A small turn between two strands gives an antibody little to hold. At this site on primosomal replication protein N from Chitinilyticum, the turn is made of proline and alanine, whose side chains offer no charge and no hydrogen bonds. A binder has to work with their modest nonpolar surface, the nearby backbone, and the mixed polar and greasy residues on either side.

The target sequence: MRNRILLEGILDTVLTLRQTPAGIPIVEGELLHESEQHEAGLTRKVKCVVKIVVIGKPAEQFCRIPVHSTVRCKGFLAALNHRQPDRLVMHIDEYEFSESRKDHVPT

The starting antibody Fv: VH: QVQLQQSGAELVKPGASVKLSCKASGYTFDYEVMQWVKQRPGQGLEWIGEIIPGYELTNYNQKFKGKATLTVDTSSSTAYMQLSSLTSEDSAVYYCANGYEYLEYWGQGTTLTVSS VL: DVVMTQTPLSLPVSLGDQASISCRSSQSLLHEKLDTQLHWYLQKPGQSPKLLIYKVSNRASGVPDRFSGSGSGTDFTLKISRVEAEDLGVYFCSQGTHSPLTFGGGTKLEIK

In silico complex, binder last:
């Protein structure tokens, strides 16, 4: 079964880099998402916070992304733990980023 | 508190396979990384590999690729290690251990004896 | 693979003595952003290894302050200021900075 997620959001917390006991790098954090979506013929605002994790080689570079950057992430969803399968985390394996755009006024 | 309960001693013949278990309690099984370590009599400790249970992501010592297979059953919080094509060199005590960044908690060990 | 070399292999002491165990790595354990993943374990006779010191110098919960760790880069030391009978066993260092995880060969602390 397929499990691919595309999500753009803002890193509004400092990322924490760690390793597994055998040296596999892991970065954990949160992605703040805001957008407008079309649903049932209506426009609605969407705001959510998504827990994210980056494991392995990409984690070393991901942790260098400045806080408040906008990140376009690709990856998959998994349970946070086996007892709470509805508590989700996004595993990121591809990403692009740009620094904050706070002074940009939408038209 | 954290406990790792390993399966009992095994006596097996060369060429067979065996599956060792490690049942975890007292922590979030999917969050911490499970390790497997070999210790032969008069020898030091040798790392076999690790598995992140929620992701079933494995990282093996190259020496043990093809010898060891790590799996988990997250519904029972149990980790498994299968050893295949057993020889006398596989006779050892095998430990499971877990932790966030280092091997904080260790199971009691499982003695495997490979004898004809 | 990073080779961890411990000396001495055997360390006979009298109770109350100071003891010092060396661990050297074949590669630097310095990391750009992470703490050095050099750890010490004690395996008492008939028991599993137990964590003693993590990240070079931090004592695990319940470890007496007579145990101390130090070092950087490739050279690390575990010291016991006053050896007690409960300290006897085999000491292992390990590194987790570089995959794969590797252990030192062990140092047996024993009474003369």
């Amino acid at each position: 079964m397929r499990n691919r997620i595309l999500l753009e959001g803002i890193l509004d917390t400092v990322l924490t880099l760690r390793q597994t006991p055998a040296g596999i790098p892991i970065v954990e954090g949160e992605l703040l998402h805001e957008s407008e979506q079309h649903e049932a013929g209506l426009t609605r605002k969407v705001k959510c916070v998504v827990k994210i994790v980056v494991i392995g080689k990409p984690a070393e570079q991901f942790c260098r992304i400045p806080v408040h950057s906008t990140v376009r992430c690709k990856g998959f969803l998994a349970a946070l733990n086996h007892r709470q399968p509805d508590r989700l985390v996004m595993h990121i394996d591809e990403y692009e980023f740009s620094e904050s755009r706070k002074d940009h006024v939408p038209t | 508190q954290v406990q790792l309960q390993q399966s009992g001693a095994e006596l097996v013949k060369p060429g067979a396979s065996v599956k060792l278990s490690c049942k975890a309690s007292g922590y979030t099984f999917d969050y911490e990384v499970m390790q497997w370590v070999k210790q032969r009599p008069g020898q030091g400790l040798e790392w076999i590999g690790e598995i992140i249970p929620g992701y079933e992501l494995t990282n093996y010592n190259q020496k043990f690729k093809g010898k060891a297979t790590l799996t988990v059953d997250t519904s029972s919080s149990t980790a498994y290690m299968q050893l295949s094509s057993l020889t006398s060199e596989d006779s050892a005590v095998y430990y499971c251990a877990n932790g966030y960044e280092y091997l904080e908690y260790w199971g009691q060990g499982t003695t495997l004896t490979v004898s004809s | 693979d990073v080779v961890m070399t411990q000396t001495p292999l055997s360390l006979p002491v009298s109770l109350g003595d100071q003891a010092s165990i060396s661990c050297r790595s074949s590669q630097s354990l310095l990391h750009e952003k992470l703490d050095t993943q050099l750890h010490w374990y004690l395996q008492k006779p008939g028991q599993s290894p137990k964590l003693l010191i993590y990240k070079v110098s931090n004592r695990a919960s319940g470890v007496p302050d007579r145990f101390s760790g130090s070092g950087s880069g490739t050279d690390f030391t575990l010291k016991i200021s006053r050896v007690e009978a409960e300290d006897l066993g085999v000491y292992f260092c390990s590194q987790g900075t570089h995959s794969p995880l590797t252990f030192g060969g062990g140092t047996k602390l024993e009474i003369k």

All structures here were computed, as was every verdict on whether a swap raised, lowered or preserved binding; nothing was measured. A script chose the swaps and applied them to the incumbent, the best design up to that point. Binder residues are labeled heavy or light and numbered sequentially along each chain.

## Design 1: Two branched side chains

Per the model, heavy Tyr55Ile with light Gly96Val probably impaired recognition of the target. The tyrosine in CDR-H2 had rested against target Ile55 and His91, and the glycine in CDR-L3 had made a backbone hydrogen bond with target Gly23. The variant could not be placed reliably, so lost aromatic surface and crowding at the glycine both remained possible causes.

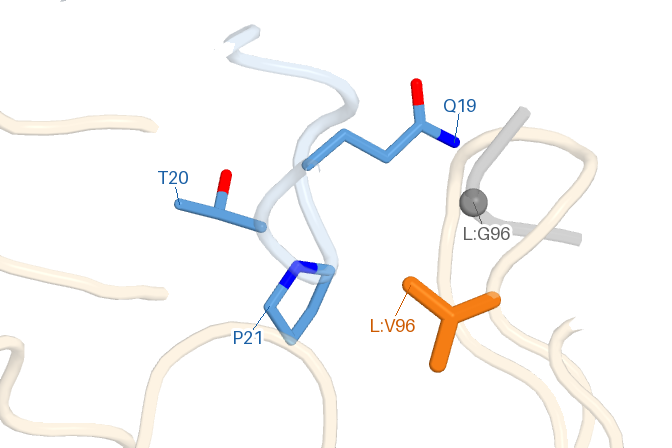
Light Gly96Val near target Gln19, Thr20 and Pro21, with the old side chain gray, the new one orange and target residues blue. The close-ups each come from a single predicted structure, whose polar contacts are dashed; only those that persist from model to model count as bonds in the text.

## Design 2: Two light-chain leucines

The modeled complex suggested that light Leu34Val with light Leu101Gly loosened binding greatly. Leu34 had covered target Leu17, Arg18 and Gln19, while Leu101 had touched target Ala22. No dependable pose emerged. Both swaps removed nonpolar bulk, plausibly leaving the strand and turn poorly supported.

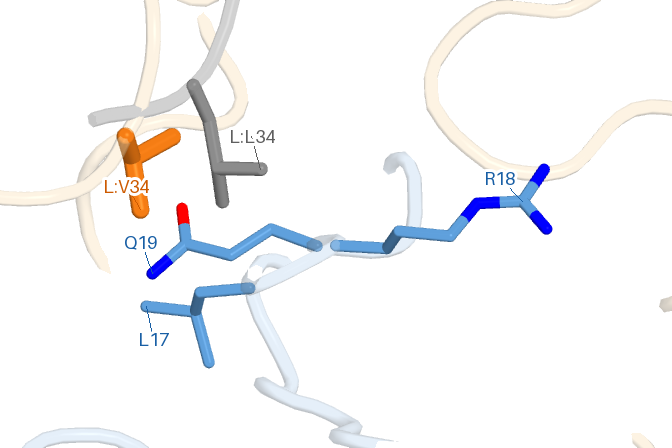
Light Leu34Val beside target Leu17, Arg18 and Gln19.

## Design 3: A ring and an amide

The variant with light Leu34Phe and light Ser99Asn showed improved predicted binding and became the incumbent. Phenylalanine, in CDR-L1, kept the leucine's contacts and also reached target Pro25, a natural partner for an aromatic face. Serine had hydrogen-bonded to the backbone of target Ala22; asparagine did so through its own backbone and also leaned on target Ile24. Either extension could have helped.

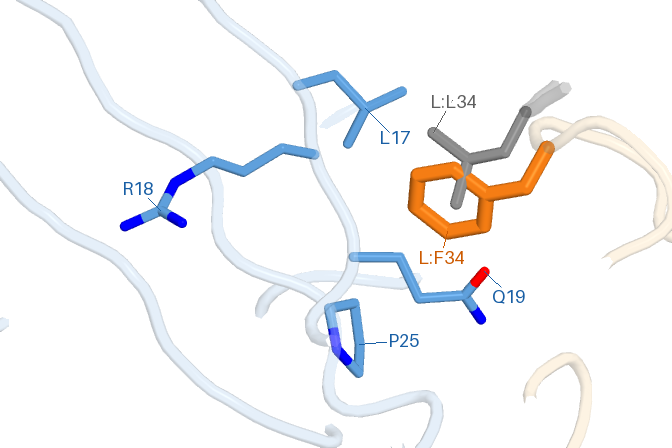
Light Leu34Phe with target Leu17, Arg18, Gln19 and Pro25.

## Design 4: Aromatic to aliphatic

The model said heavy Tyr100Val with light Phe34Leu left the interface about as strong, and the incumbent stayed. Tyrosine had lain against target Arg18, whereas valine only grazed the stretch from Arg18 to Pro21. Leucine gave up target Pro25, and two other heavy-chain contacts faded. These losses did not explain the even result, which cautioned against crediting Phe34 alone for the previous gain.

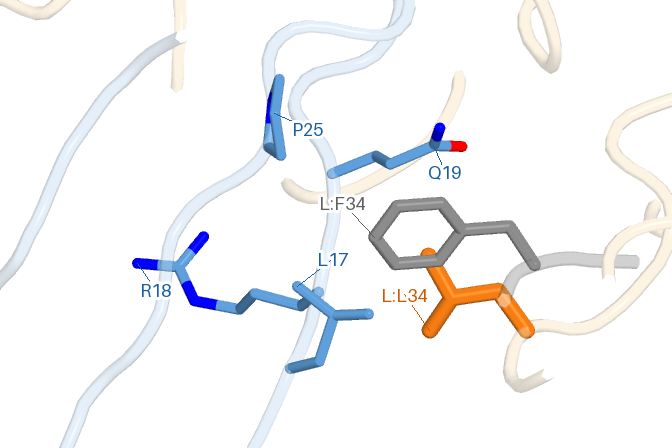
Light Phe34Leu with target Leu17, Arg18, Gln19 and Pro25.

## Design 5: The acid in CDR-H2

Heavy Glu50Asp probably weakened recognition, according to the model. Glutamate had hydrogen-bonded to target Thr20 and the backbone of Ala22, while nestling against both. Aspartate merely brushed Ala22, and a new backbone bond from heavy Tyr31 to target Arg18 did not make up the difference. With the charge unchanged, the likely problem was reach: aspartate is one methylene shorter.

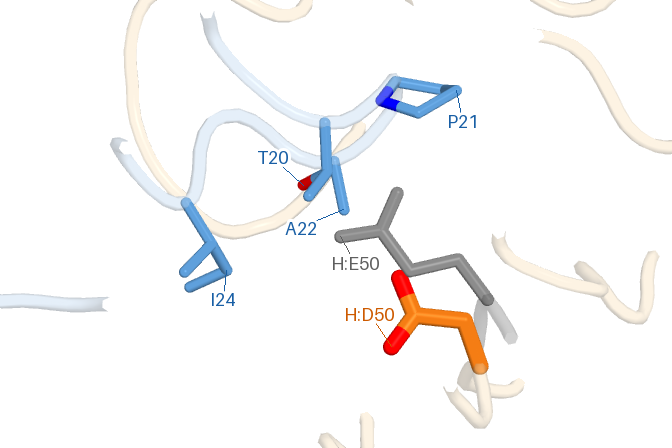
Heavy Glu50Asp near target Thr20, Pro21, Ala22 and Ile24.

## Design 6: Redistributing charge

Modeling suggested that heavy Tyr55His, heavy Glu101Arg and light Glu32Met together made binding far weaker, with no trustworthy pose. Tyr55 had covered target Val53, Ile55 and His91, heavy Glu101 had skimmed target Gln19 and Pro21, and light Glu32 had formed a salt bridge with target Arg64. Removing two acids and adding a base may have suited this arginine-bearing surface badly, though the smaller ring could also have mattered.

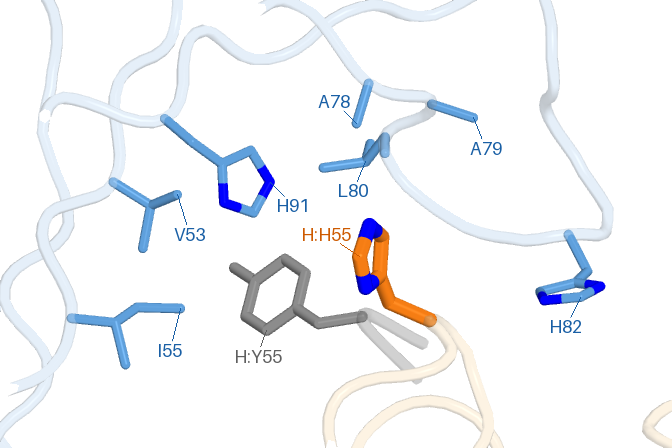
Heavy Tyr55His, laid onto the earlier design's pose, near target Val53, Ile55, Leu80 and His91.

## Design 7: An indole in CDR-H3

The heavy Leu103Trp variant showed sharply reduced predicted binding. Leucine had sat against target Pro21, but with tryptophan the model found no convincing arrangement. Aromatic rings often pair well with proline, so the likelier trouble was fitting a large, rigid indole into this spot.

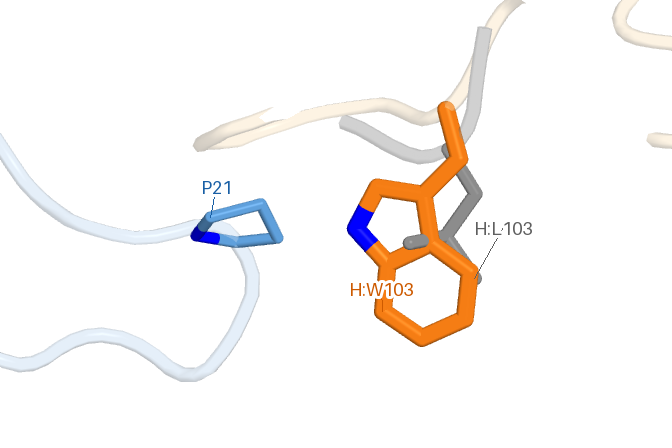
Heavy Leu103Trp, laid onto the earlier design's pose, beside target Pro21.

## Design 8: Across two light-chain loops

The model said light Phe34Tyr, Gly96Pro and Thr97Ile weakened the interface severely. Phe34 had spanned target Leu17 to Gln19 plus Pro25, while the backbones of Gly96 and Thr97 had bonded to target Gly23 and Gln19. The variant had no reliable pose. Proline restricts the backbone and lacks an amide hydrogen, making it a reasonable suspect, but the three swaps could not be separated.

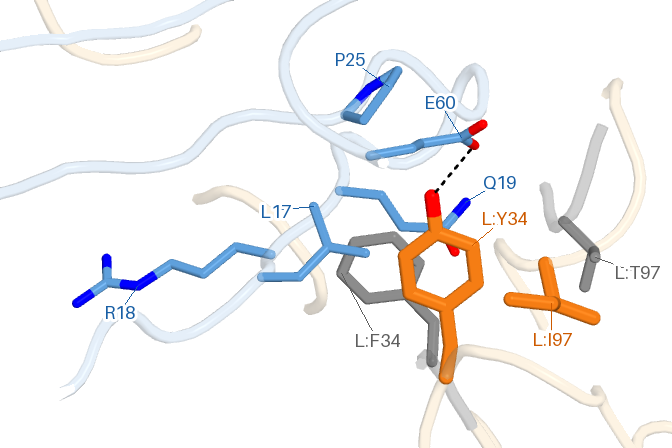
Light Phe34Tyr and Thr97Ile near target Leu17, Arg18, Gln19, Pro25 and Glu60.

## Design 9: Around the rim

Per the model, heavy Tyr31Thr, heavy Gly54Arg and light Lys33Val probably enhanced recognition, and all three were carried forward. Gly54 had made no lasting contact, whereas arginine formed a salt bridge with target Glu28 and touched Asn81. Threonine, like the tyrosine before it, only brushed target Arg18. Valine kept the lysine's contact with target Cys63 but lost Leu17, and heavy Ile52 settled against target Thr20. The new charge pair may have helped, as may removing a positive charge near target Arg64.

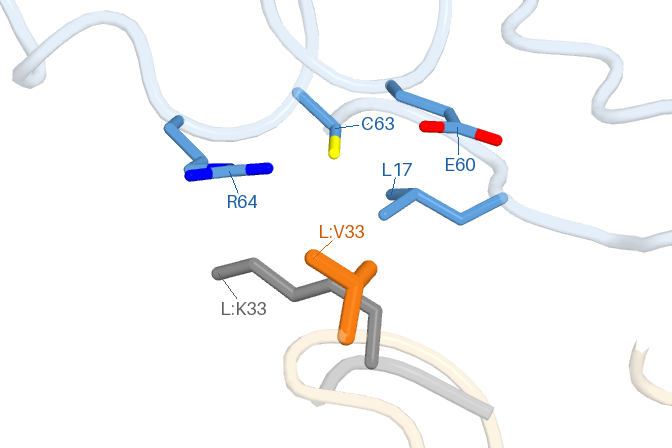
Light Lys33Val near target Leu17, Glu60, Cys63 and Arg64.

## Design 10: Isoleucines in CDR-H2

The modeled complex pointed to looser binding for heavy Tyr55Ile with heavy Leu57Ile. Tyr55 had by now added a hydrogen bond with target Glu28 to its packing against Val53, Ile55 and His91. Isoleucine, with neither ring nor hydroxyl, made only glancing contacts. Position 57 kept target Ile55 and gained His91, and heavy Glu56 bonded to target His82, but these apparently could not replace the tyrosine. Light Val33 also lost target Cys63.

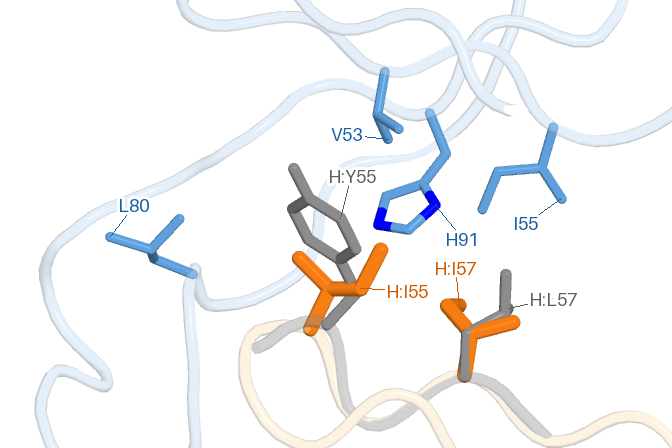
Heavy Tyr55Ile and Leu57Ile, with the old binder laid onto the new pose, near target Val53, Ile55, Leu80 and His91.

## Design 11: Beside the turn

The variant with heavy Tyr102Leu and light His98Met showed reduced binding in the prediction. Before and after, heavy position 102 only skimmed target Pro21 and light position 98 only skimmed Ala22. The contacts offered no explanation, although the original rings may have helped shape their loops.

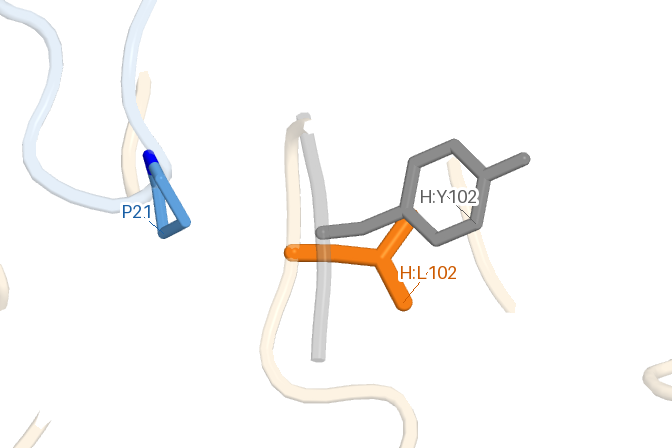
Heavy Tyr102Leu beside target Pro21.

## Design 12: The CDR-L3 glycine

The model said light Gly96Thr weakened the interface drastically. Glycine's backbone had bonded to that of target Gly23, and threonine left no credible pose. This swap came alone and echoed the designs carrying valine or proline here. The position probably needed glycine's small size or its backbone freedom.

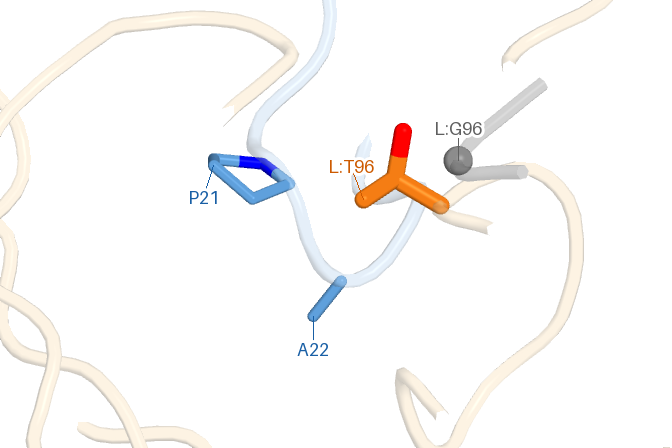
Light Gly96Thr near target Pro21 and Ala22.

## Design 13: A phenylalanine in CDR-H1

Heavy Phe29Ser probably enhanced recognition, per the model, and this design became the incumbent. Neither residue made steady contact with the target, so the contacts could not account for the gain. An indirect change in how CDR-H1 sat was one possibility.

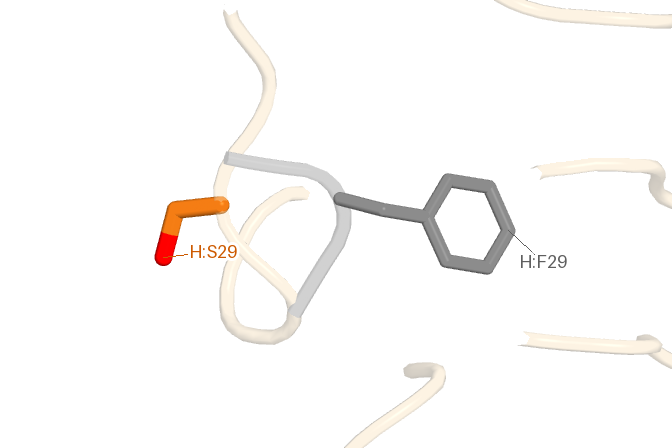
Heavy Phe29Ser, with no target residue close enough to draw.

## Design 14: One hydroxyl

The modeled complex suggested that heavy Tyr102Phe left binding essentially unchanged, so the incumbent stayed. Both rings made only a faint contact with target Pro21. The hydroxyl therefore seemed dispensable, though the ring itself might still have mattered, given the earlier design with leucine here.

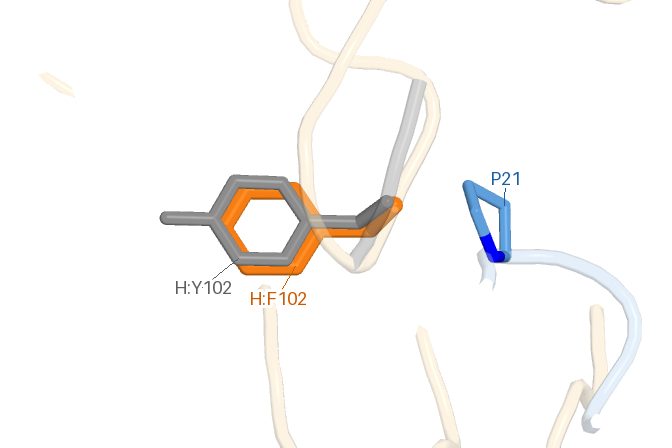
Heavy Tyr102Phe beside target Pro21.

## Design 15: Moving a ring along CDR-H3

The variant with heavy Tyr100Leu and heavy Leu103Phe showed weaker predicted binding. Leu100 still lay against target Arg18 but lost the backbone hydrogen bond to it, and heavy Glu101 lost its contact with that arginine. Phe103 touched target Pro21 as leucine had. Since a design with valine at 100 had been tolerated and tryptophan at 103 had not, extra bulk at 103 was a plausible, unproven cause.

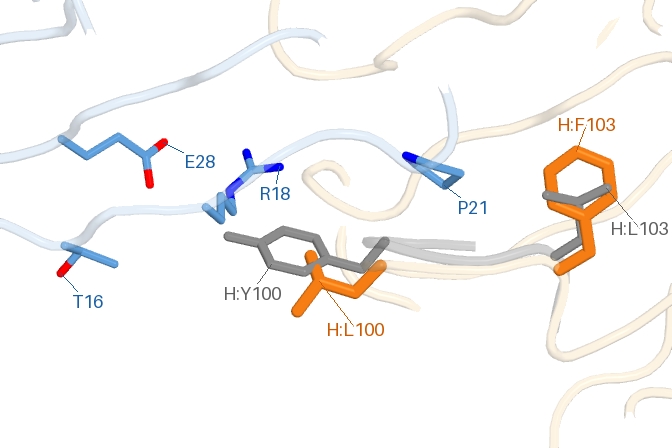
Heavy Tyr100Leu and Leu103Phe near target Thr16, Arg18, Pro21 and Glu28.

## Design 16: The acid in CDR-H1

The model said heavy Glu32Leu left the interface roughly as strong as before, and the swap was not kept. Neither side chain engaged the target steadily, which fitted the indifference to charge. Heavy Glu101 picked up a hydrogen bond to the backbone of target Gln19, without evident benefit.

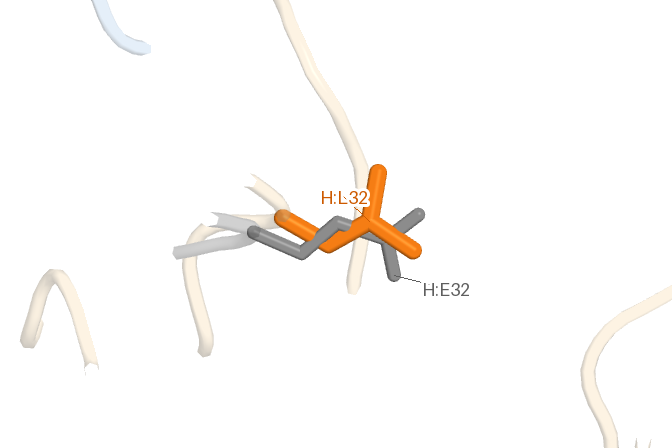
Heavy Glu32Leu, with no target residue near enough to show.

## Design 17: Both third loops

Per the model, heavy Glu101Asn with light Asn99Ile probably impaired recognition. Heavy position 101 traded its contact with target Arg18 for a hydrogen bond to the Gln19 backbone. Ile99 lay against target Gly23 and Ile24 but lost the backbone bond to Ala22, and light Leu101 slipped off target Pro21. Either a poorer fit around the turn or the loss of an acid beside Arg18 could have been responsible.

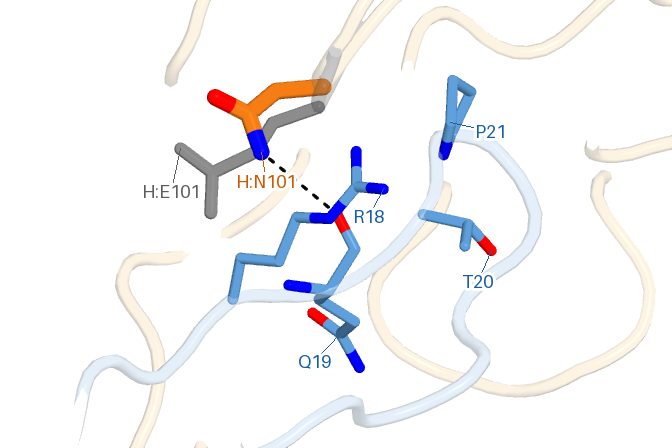
Heavy Glu101Asn near target Arg18, Gln19, Thr20 and Pro21.

## What the predictions favor

The best overall was design 13, carrying heavy Phe29Ser, Tyr31Thr and Gly54Arg with light Lys33Val, Leu34Phe and Ser99Asn. Its predicted binding was far better than that of the start, although the modeled interface was only moderately confident.

Its sequence: VH: QVQLQQSGAELVKPGASVKLSCKASGYTSDTEVMQWVKQRPGQGLEWIGEIIPRYELTNYNQKFKGKATLTVDTSSSTAYMQLSSLTSEDSAVYYCANGYEYLEYWGQGTTLTVSS VL: DVVMTQTPLSLPVSLGDQASISCRSSQSLLHEVFDTQLHWYLQKPGQSPKLLIYKVSNRASGVPDRFSGSGSGTDFTLKISRVEAEDLGVYFCSQGTHNPLTFGGGTKLEIK

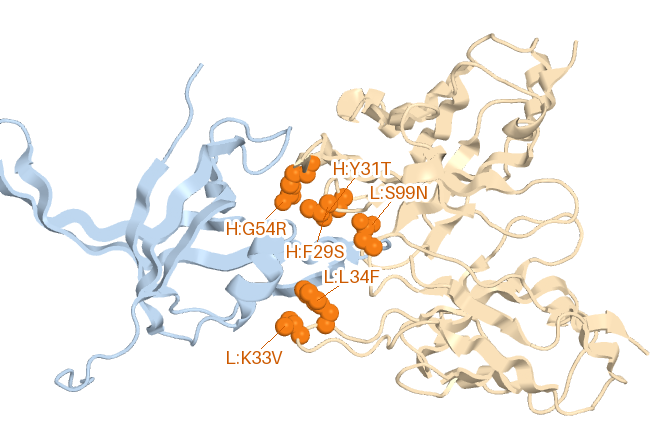
The whole final complex, with the target pale blue, the binder pale orange and side chains that differ from the start as orange spheres.

The predictions favored a close fit around target Thr20 to Gly23. That meant a long acid at heavy 50 to reach Thr20 and the Ala22 backbone, glycine at light 96, and leucines at heavy 103 and light 101 against the turn. Light Thr97 and Asn99 added backbone hydrogen bonds.

On the flanks, they favored tyrosine at heavy 55, with its ring over target Val53, Ile55 and His91 and its hydroxyl available to Glu28, and a sizable nonpolar residue, phenylalanine or leucine, at light 34. Acids at light 32 and heavy 101 faced target Arg64 and Arg18, though neither was tested alone. Heavy Arg54 came with a gain, but its salt bridge did not persist in the final model, and the benefit of heavy Ser29 remained unexplained.

The clearest things to avoid were shortening heavy Glu50, replacing light Gly96 and putting tryptophan at heavy 103, each of which lowered predicted binding on its own.